An antibody Fv against a DUF7053 domain-containing protein

The surface this antibody covers on its target, a DUF7053 domain-containing protein from leotiomyceta, is made of a proline-rich loop, neighbouring strands with the turn between them, and the start of a helix. All structures and binding changes here are a computer model's predictions, not observations.

Target sequence: MATTSISTPLPANVSEQQVITALHNHDLMIKTLCPALVSYELDSGDSSTQATYNVTDKKPIGQTTYKLTLTNVEGGVDSLVDAKPPVGSLKIAGKWRVAGGNLQEDVEIDGNMVTKKMAKGNVEKTHPEQQSKLLEEAAKA

Starting Fv: VH: EVQLVQSGPELKKPGASVKVSCKASGYTETSLAMNWVRQAPGQGLEWMGWIDLYFDKITYADDFKGRFVFSLDTSVSTAYLQISSLKAEDTAVYYCERRSRYSNWGQGTLVTVSS VL: DIQVTQSPSSLSASVGDRVTITCITSTDISNHLNWYQQKPGKVPKLLISGANKLQPGVPSRFSGSGSGTDFTLTISSLQPEDVATYYCLQDYDLPFTFGQGTKVEIK

A model of the two together, with the target as the first chain:
């Protein structure tokens, strides 16, 4: 199990409730978390509570589709990416919470040693900007 | 359940090229990731490398950098291994393999390089 | 690269014998060692993942043990259908590396 955390202070022009509302908006979350998004479709569940989506991203090598589950909770959302690397499975679980004037994302990663390390590096590199973009969208509410 | 079906055996002359295909069929996968493994006649298994769409990464083991190229066509759920400038020592069975919860191997493709 | 040294290179044993195959790695790989079986003329088959996790459908006479650098595959009672070459594979770090194999035969 590998772990990492990302925290971004809320801008003065956005309330905690605006951010929680954005986190519960699965369309916005998918578009924020998947900047290379081609399309997504509902696989199962209910977008107002818990749903699993098939998400298709465009990569330079080709298009890839993986499952993303979003579960609305009080004060935030839980995310689960289920990806299929060449070895093992890869699961990336995020707990997104708004508290104390911060957007906090606590990430747990399970999979093969090599793919866990790659996933941790990718989260640490890209998720701060994703959080900032989410906060920008939340401010528009 | 995923099945991996490879293209048939190839007989080639030195200097030619070959493209081995590995079609994934079965339950759910529109996303394709693949290991390639070589086994020369009477020899052990060699990990050649992998191609991974989630991380957008192709990795080759050192002995396979250069003349060996992995690719994917996700529209037909097929992985490819291309070998250029074939040499006699490239004679081997080439396997595609995907290991998740289960290890799924293609049936192997014998490439024979002979003058 | 992580070197994986497998021993013995071959062995011959009687039906019912306990068979032990070892793999030693050049660096600590925790439990990231897998065992494959390749019967004559067949494709390789994963027997054990993560040093000791028996794959579905694999007979319980197969077991794996070890961590760090020393790993063992054990067949508690050799059967005629276990005639094969056995390989270990480390998947701790790239490039992944196989052991050179152990050919198991019946006397």
């Amino acid at each position: 199990m590998a772990t990492t955390s990302i925290s971004t202070p809320l801008p003065a022009n956005v309330s905690e409730q605006q951010v929680i509302t954005a986190l519960h908006n699965h369309d916005l979350m998918i578009k924020t978390l998947c900047p290379a998004l081609v399309s997504y479709e509902l696989d199962s569940g209910d977008s107002s509570t818990q749903a699993t989506y098939n998400v298709t991203d465009k990569k330079p090598i080709g298009q890839t589709t993986y499952k993303l589950t979003l579960t609305n909770v009080e004060g935030g959302v839980d995310s689960l990416v289920d990806a299929k690397p060449p070895v093992g499975s890869l699961k990336i679980a995020g707990k997104w919470r708004v508290a104390g004037g911060n957007l906090q994302e606590d990430v747990e990663i399970d999979g093969n040693m090599v793919t866990k390390k790659m996933a941790k590096g990718n989260v640490e590199k890209t998720h701060p900007e994703q959080q900032s973009k989410l906060l920008e969208e939340a401010a528009k509410a | 359940e995923v099945q991996l079906v490879q293209s048939g055996p190839e007989l080639k002359k030195p200097g030619a090229s070959v493209k081995v295909s590995c079609k994934a069929s079965g339950y759910t996968e529109t996303s394709l990731a693949m290991n390639w493994v070589r086994q020369a006649p009477g020899q052990g298994l060699e990990w050649m490398g992998w191609i991974d769409l989630y991380f957008d990464k192709i990795t080759y083991a050192d002995d396979f950098k250069g003349r060996f190229v992995f690719s994917l066509d996700t529209s037909v759920s097929t992985a490819y291994l291309q070998i250029s400038s074939l040499k006699a020592e490239d004679t081997a069975v080439y396997y595609c393999e995907r290991r998740s919860r289960y290890s799924n191997w293609g049936q192997g493709t014998l490439v024979t390089v002979s003058s | 690269d992580i070197q994986v040294t497998q021993s013995p290179s071959s062995l011959s044993a009687s039906v019912g014998d306990r068979v032990t195959i070892t793999c030693i790695t050049s660096t600590d790989i925790s439990n990231h060692l897998n065992w494959y079986q390749q019967k004559p003329g067949k494709v390789p088959k994963l027997l054990i993942s993560g040093a000791n996790k028996l794959q579905p459908g694999v007979p319980s006479r197969f077991s794996g043990s070890g961590s760090g650098t020393d790993f063992t595959l054990t067949i508690s009672s050799l059967q005629p259908e276990d005639v094969a070459t056995y390989y270990c594979l480390q998947d701790y770090d790239l490039p992944f590396t196989f052991g050179q194999g152990t050919k198991v035969e019946i006397k």

Numbering runs sequentially along each chain. Binder residues are marked heavy-chain or light-chain, and unmarked residues belong to the target. At the start, the heavy chain surrounds the P85–G88 loop and reaches both the K59–Y66 stretch and the helix around M118, while the light chain covers N112–V114. Each mutant is made from the working design, meaning the best one so far.

Light-chain L94, in CDR-L3, rests against V114. Which binds more strongly, the L94N mutant or the starting design? The starting design is predicted to. The asparagine still meets V114, but the pose shifts and heavy-chain S31 loses its hydrogen bond to T64. A polar amide is probably a poorer partner than leucine for a valine.

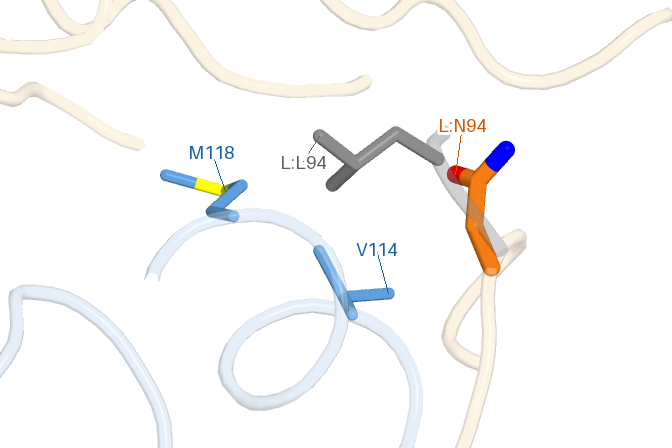
Light-chain L94N beside target V114 and M118, with the old side chain gray, the new one orange and target residues blue. These views use one predicted model apiece and draw its polar contacts as dashes; a bond that most other predictions lack is treated as absent in the text.

Heavy-chain D52, in CDR-H2, lies against P86. Is D52F harmful to binding? No, it is predicted to help, and the mutant becomes the working design. The phenylalanine contacts P85, P86, L90, T115 and M118, bridging loop and helix. This largely nonpolar hollow probably suits a phenyl ring better than a short, charged side chain that prefers water.

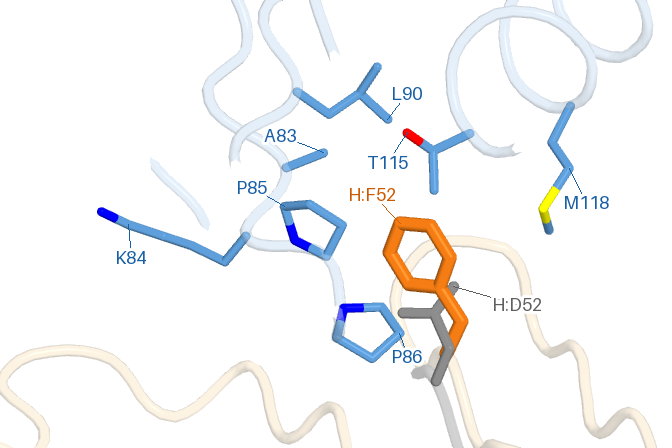
Heavy-chain D52F with target A83–P86, L90, T115 and M118.

Heavy-chain A33, in CDR-H1, sits against P85 and P86. Can the A33L mutant out-bind the working design? No, it falls short in the prediction. Leucine adds contact with K84, but a hydrogen bond from heavy-chain framework residue T74 to the Q63 backbone disappears. The prolines may lie too close to accommodate the larger side chain comfortably.

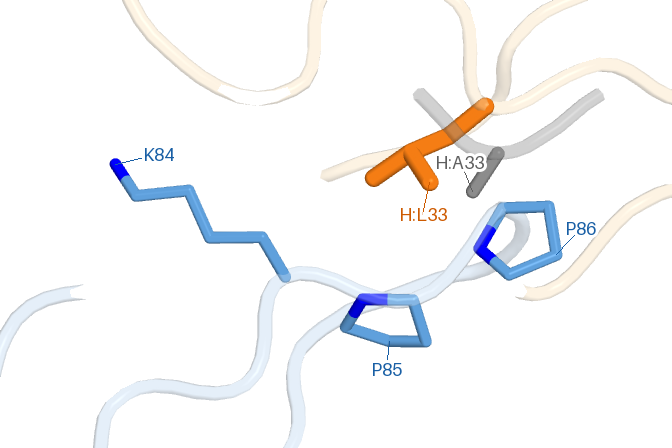
Heavy-chain A33L with target K84, P85 and P86.

Heavy-chain L53, in CDR-H2, touches K59, I61, G62 and T64. Would L53F be expected to raise or lower binding? Lower it, and by a lot. The model cannot place this mutant reliably, so its contacts are unknown. One plausible reading is that a rigid ring is too bulky for the space beside the turn.

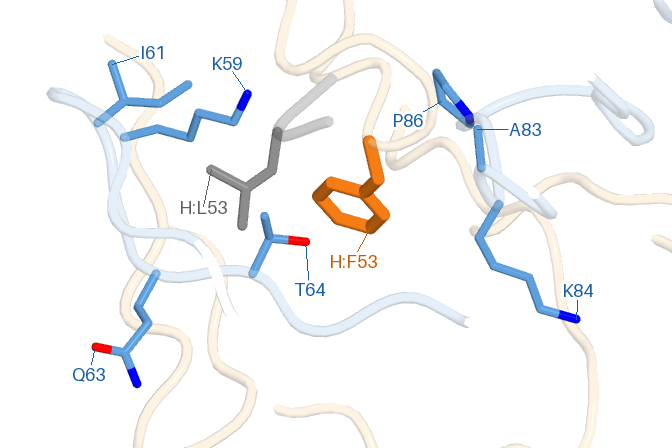
Heavy-chain L53F laid onto the earlier design's pose, near target K59, I61, Q63 and T64.

Heavy-chain S100, in CDR-H3, only grazes G88. Is S100N a gain, a loss or a wash? A predicted wash, so serine stays. Asparagine is just as marginal against G88, suggesting that this side chain has little to do at the rim of the interface.

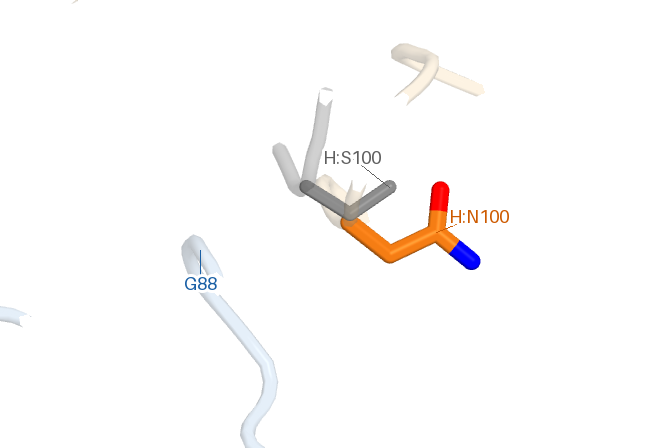
Heavy-chain S100N near target G88.

Heavy-chain L53Y puts a tyrosine where leucine meets K59, I61, G62 and T64. Does this mutant bind less well than the working design? Yes, far less well by prediction. The tyrosine lies along I61–T64 and no longer reaches K59. Taken with the phenylalanine result, this suggests that the site accommodates aromatic bulk poorly, with or without a hydroxyl.

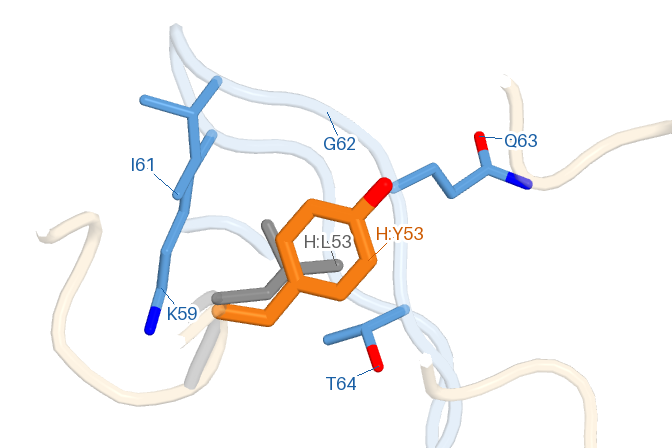
Heavy-chain L53Y with target K59 and I61–T64.

Heavy-chain F52 fills the hollow lined by P85, P86, L90, T115 and M118. How does F52W rank against the working design? The working design is predicted to bind more strongly. Tryptophan keeps those partners and adds K84, but its neighbours give ground: heavy-chain A33 loses P85, heavy-chain W50 loses T115 and heavy-chain D56 loses K59. The larger ring system probably overfills the space.

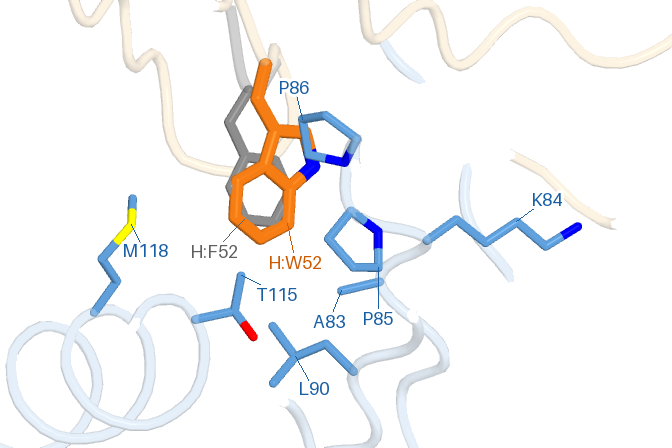
Heavy-chain F52W with target A83–P86, L90, T115 and M118.

Heavy-chain I51 makes only glancing contact with I61 and P86. Is I51N deleterious? Yes, the predicted loss is large, and no trustworthy pose emerges. Such faint target contacts do not explain the result. This position usually faces the antibody's own core, so a polar replacement may unsettle CDR-H2.

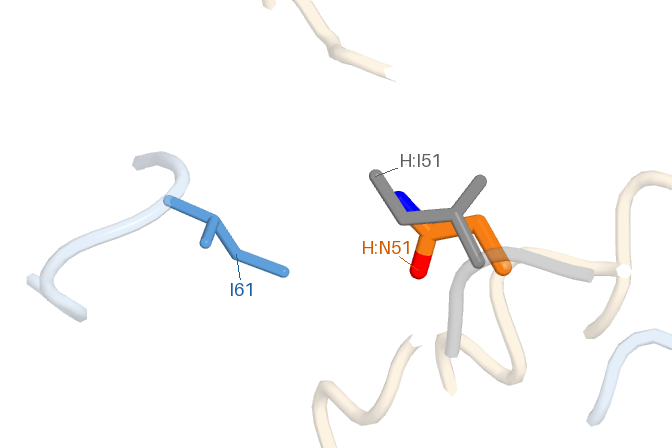
Heavy-chain I51N laid onto the earlier design's pose, near target I61.

Light-chain H32, in CDR-L1, just brushes M113. Can the H32Y mutant out-bind the working design? Yes, the prediction says it can, and the substitution is carried forward. Tyrosine settles against both N112 and M113, while heavy-chain S31 picks up contact with K84. The longer aromatic side chain probably closes a gap that histidine leaves at the start of the helix.

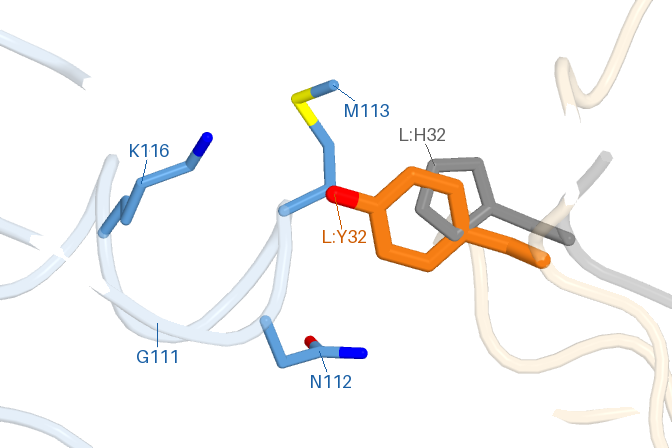
Light-chain H32Y with target G111, N112, M113 and K116.

In CDR-L3, light-chain Y92 lies against M113, light-chain D93 skims V114 and light-chain L94 rests on it. Would Y92R, D93Y and L94A together raise or lower binding? Most likely lower it, according to the model. The arginine and the new tyrosine both touch M113, and the alanine still meets V114. Light-chain Y32 gains a hydrogen bond to the G111 backbone but leaves M113. Thinner nonpolar cover over the helix could be the cost, though no single substitution can be blamed.

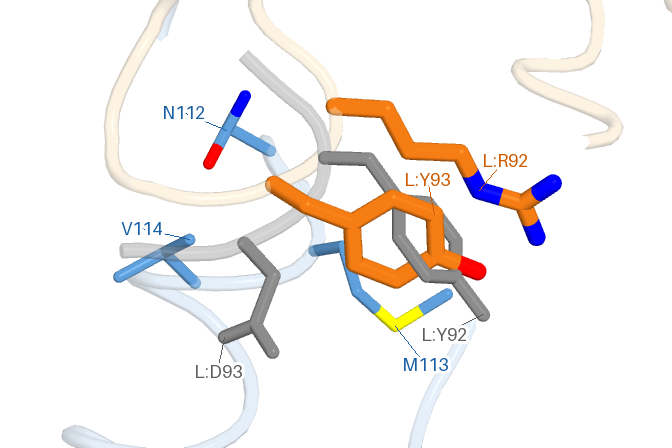
Light-chain Y92R and D93Y with target N112, M113 and V114.

Heavy-chain S100D places a negative charge where serine makes fleeting contact with G88. Gain, loss or wash? The computed result is a wash, and the working design is unchanged. Aspartate engages G88 no more than serine does. As with asparagine, the side chain probably stays largely in solvent.

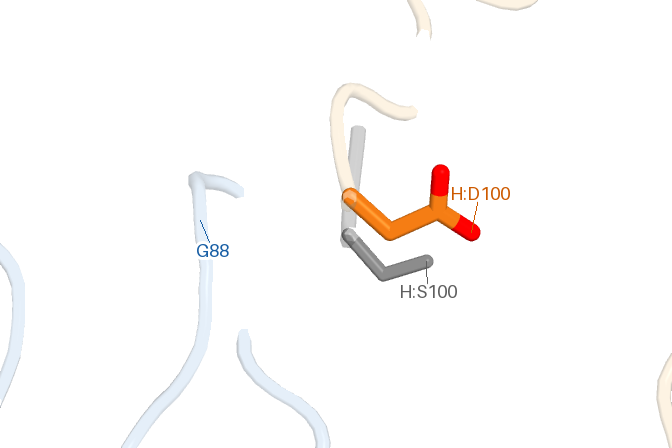
Heavy-chain S100D near target G88.

Heavy-chain A33 still sits against P85 and P86. With light-chain Y32 now present, does the heavy-chain A33L mutant bind less well than the working design? Yes, and the predicted drop is large. Leucine touches the same prolines, while heavy-chain S31 loses K84 and heavy-chain R99 loses V87. Both backgrounds point to a tight spot where extra bulk disturbs nearby contacts.

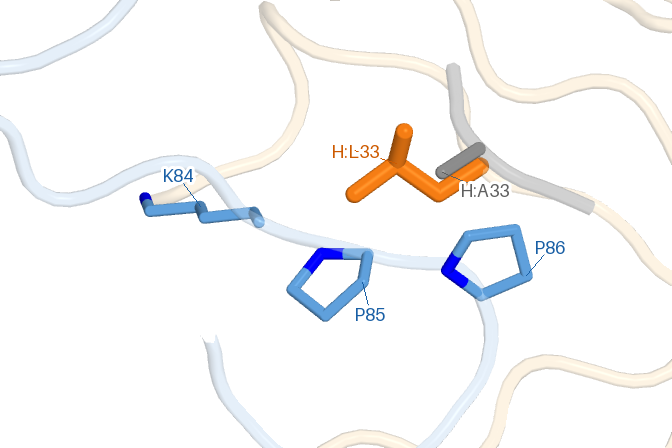
Heavy-chain A33L with target K84, P85 and P86.

Light-chain L94W replaces the leucine resting on V114 with tryptophan. Which binds more strongly, this mutant or the working design? The working design, by a wide predicted margin. Despite its size, tryptophan hardly reaches V114, and heavy-chain F52 loses M118. Alongside the asparagine result, this suggests that the position needs moderate size as well as nonpolar character.

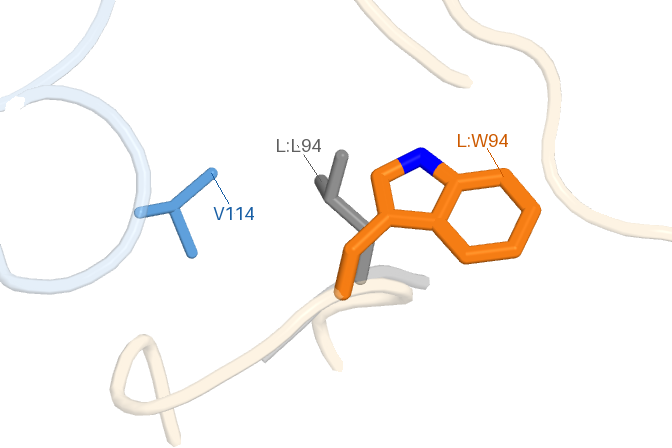
Light-chain L94W beside target V114.

Heavy-chain S31 touches K84, heavy-chain F52 bridges loop and helix, and heavy-chain Y54 lies against Y66, V81 and A83, with its backbone hydrogen-bonded to K59. Is the combination of S31R, F52Y and Y54W deleterious? Yes, severely so in the prediction. The pose shifts, and the arginine meets T64. The new tyrosine hydrogen-bonds to T115 but lacks contact with P85 and L90, and the tryptophan leaves Y66 and V81 for T64, P85 and P86. Heavy-chain N35 also loses its hydrogen bond to the P86 backbone. Enlarging all these side chains probably crowds the centre, although their separate effects are unknown.

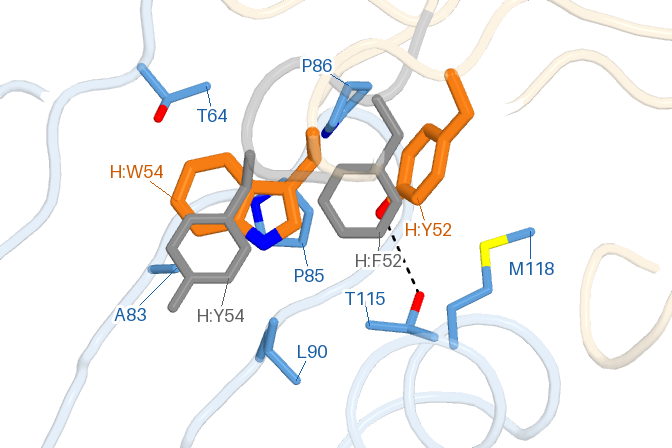
Heavy-chain Y54W and F52Y with target T64, A83, P85, P86, L90, T115 and M118.

Heavy-chain E29 has no steady target contact, heavy-chain L53 touches I61, G62 and T64, and light-chain Y92 lies against M113. Can a mutant with heavy-chain E29S and L53T plus light-chain Y92W out-bind the working design? Yes, it is predicted to, and all three substitutions are kept. The serine remains out of contact, and the threonine hydrogen-bonds to T64. The tryptophan covers N112 and M113, with its backbone hydrogen-bonded to those of M113 and V114. Light-chain Y32 shifts from M113 to G111, forming a hydrogen bond to its backbone. A compact polar residue by the strand and a broader ring by the helix could both help, but the credit belongs to the set.

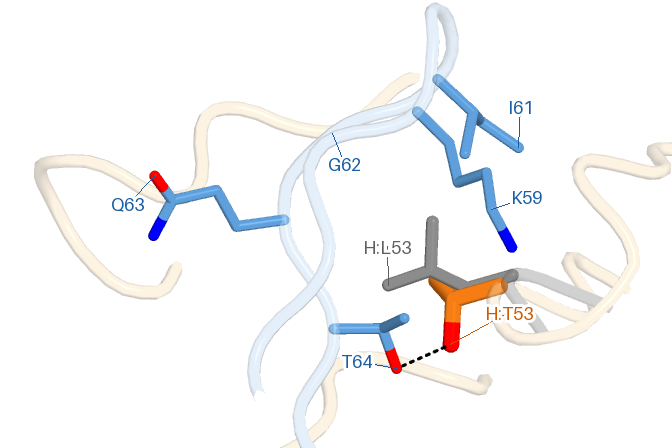
Heavy-chain L53T with target K59 and I61–T64.

Heavy-chain I58, in CDR-H2, leans on I61. Would I58Y be expected to raise or lower binding? Lower it, most likely. Tyrosine also touches I61, so the contacts offer no clear explanation. A branched aliphatic side chain may simply nest better against another isoleucine.

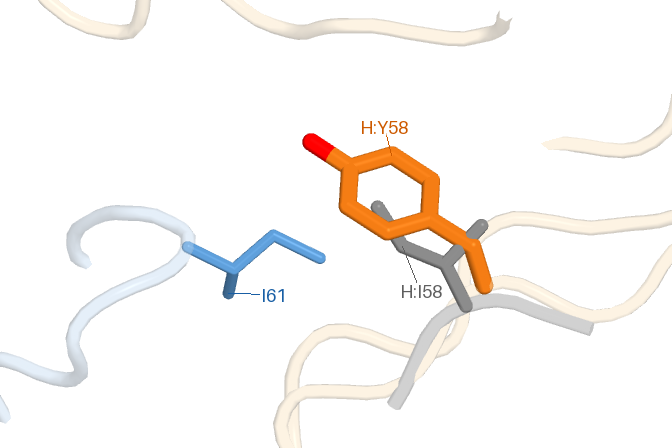
Heavy-chain I58Y beside target I61.

Heavy-chain T30 grazes T64 and T65, light-chain Y32 engages G111 and N112, and light-chain W92 covers N112 and M113. Is heavy-chain T30N with light-chain Y32H and W92Y a gain, a loss or a wash? A predicted loss. The asparagine remains peripheral, the histidine keeps N112 but loses G111, and the tyrosine gives up N112 and the backbone hydrogen bond with V114. A looser hold on the start of the helix is the likely cause, consistent with the earlier gain from light-chain H32Y, though this mutant does not separate the substitutions.

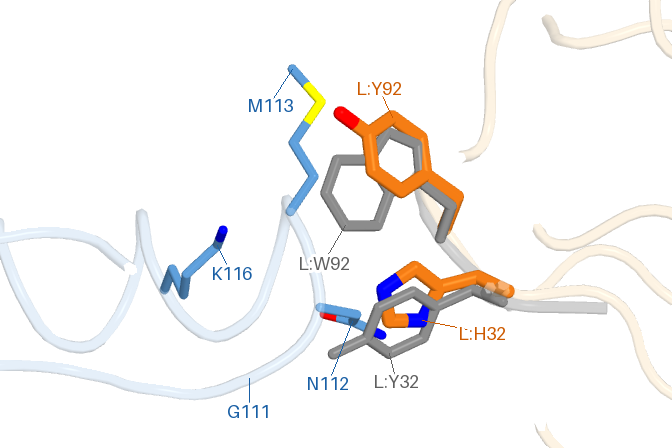
Light-chain W92Y and Y32H with target G111, N112, M113 and K116.

The best design overall carries heavy-chain E29S, D52F and L53T with light-chain H32Y and Y92W. It is predicted to bind far better than the starting Fv, and its interface is modelled with confidence.

Final Fv: VH: EVQLVQSGPELKKPGASVKVSCKASGYTSTSLAMNWVRQAPGQGLEWMGWIFTYFDKITYADDFKGRFVFSLDTSVSTAYLQISSLKAEDTAVYYCERRSRYSNWGQGTLVTVSS VL: DIQVTQSPSSLSASVGDRVTITCITSTDISNYLNWYQQKPGKVPKLLISGANKLQPGVPSRFSGSGSGTDFTLTISSLQPEDVATYYCLQDWDLPFTFGQGTKVEIK

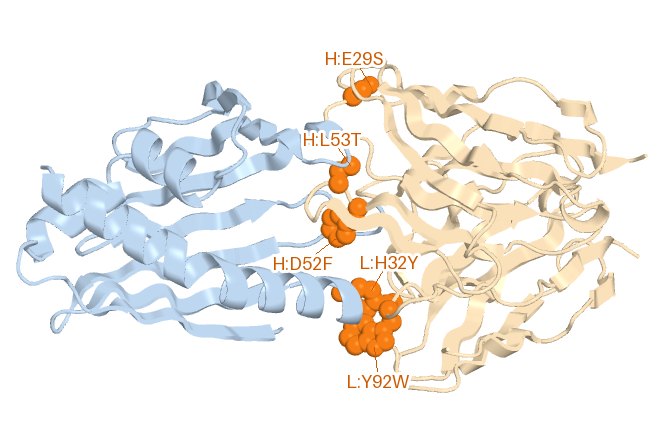
The whole final complex, with the target pale blue, the binder pale orange and the side chains that differ from the start as orange spheres.

What does this target want from a binder? At the centre, the predictions favor phenylalanine at heavy-chain 52, between the proline loop and the helix, with a small alanine at heavy-chain 33. Around them, heavy-chain W50 covers P86 and V87, heavy-chain N35 and R99 hydrogen-bond to the loop's backbone, and heavy-chain Y54 and F55 lie against the strands and the helix respectively. By the turn, where heavy-chain D56 hydrogen-bonds to the I61 backbone, the predictions favor isoleucine at heavy-chain 51 and 58 and a non-aromatic residue at heavy-chain 53, with threonine supported only as part of a combination. Along G111–V114 they favor tyrosine at light-chain 32, leucine at light-chain 94 and, again in combination, tryptophan at light-chain 92. Heavy-chain 100 appears indifferent among the small polar residues tried.

The predictions argue against added bulk at heavy-chain 33, tryptophan at heavy-chain 52 or light-chain 94, the rings tried at heavy-chain 53 and 58, and asparagine at heavy-chain 51 or light-chain 94. A larger side chain seems to help where there is a gap to fill, and reaching more of the target is no guarantee of better predicted binding.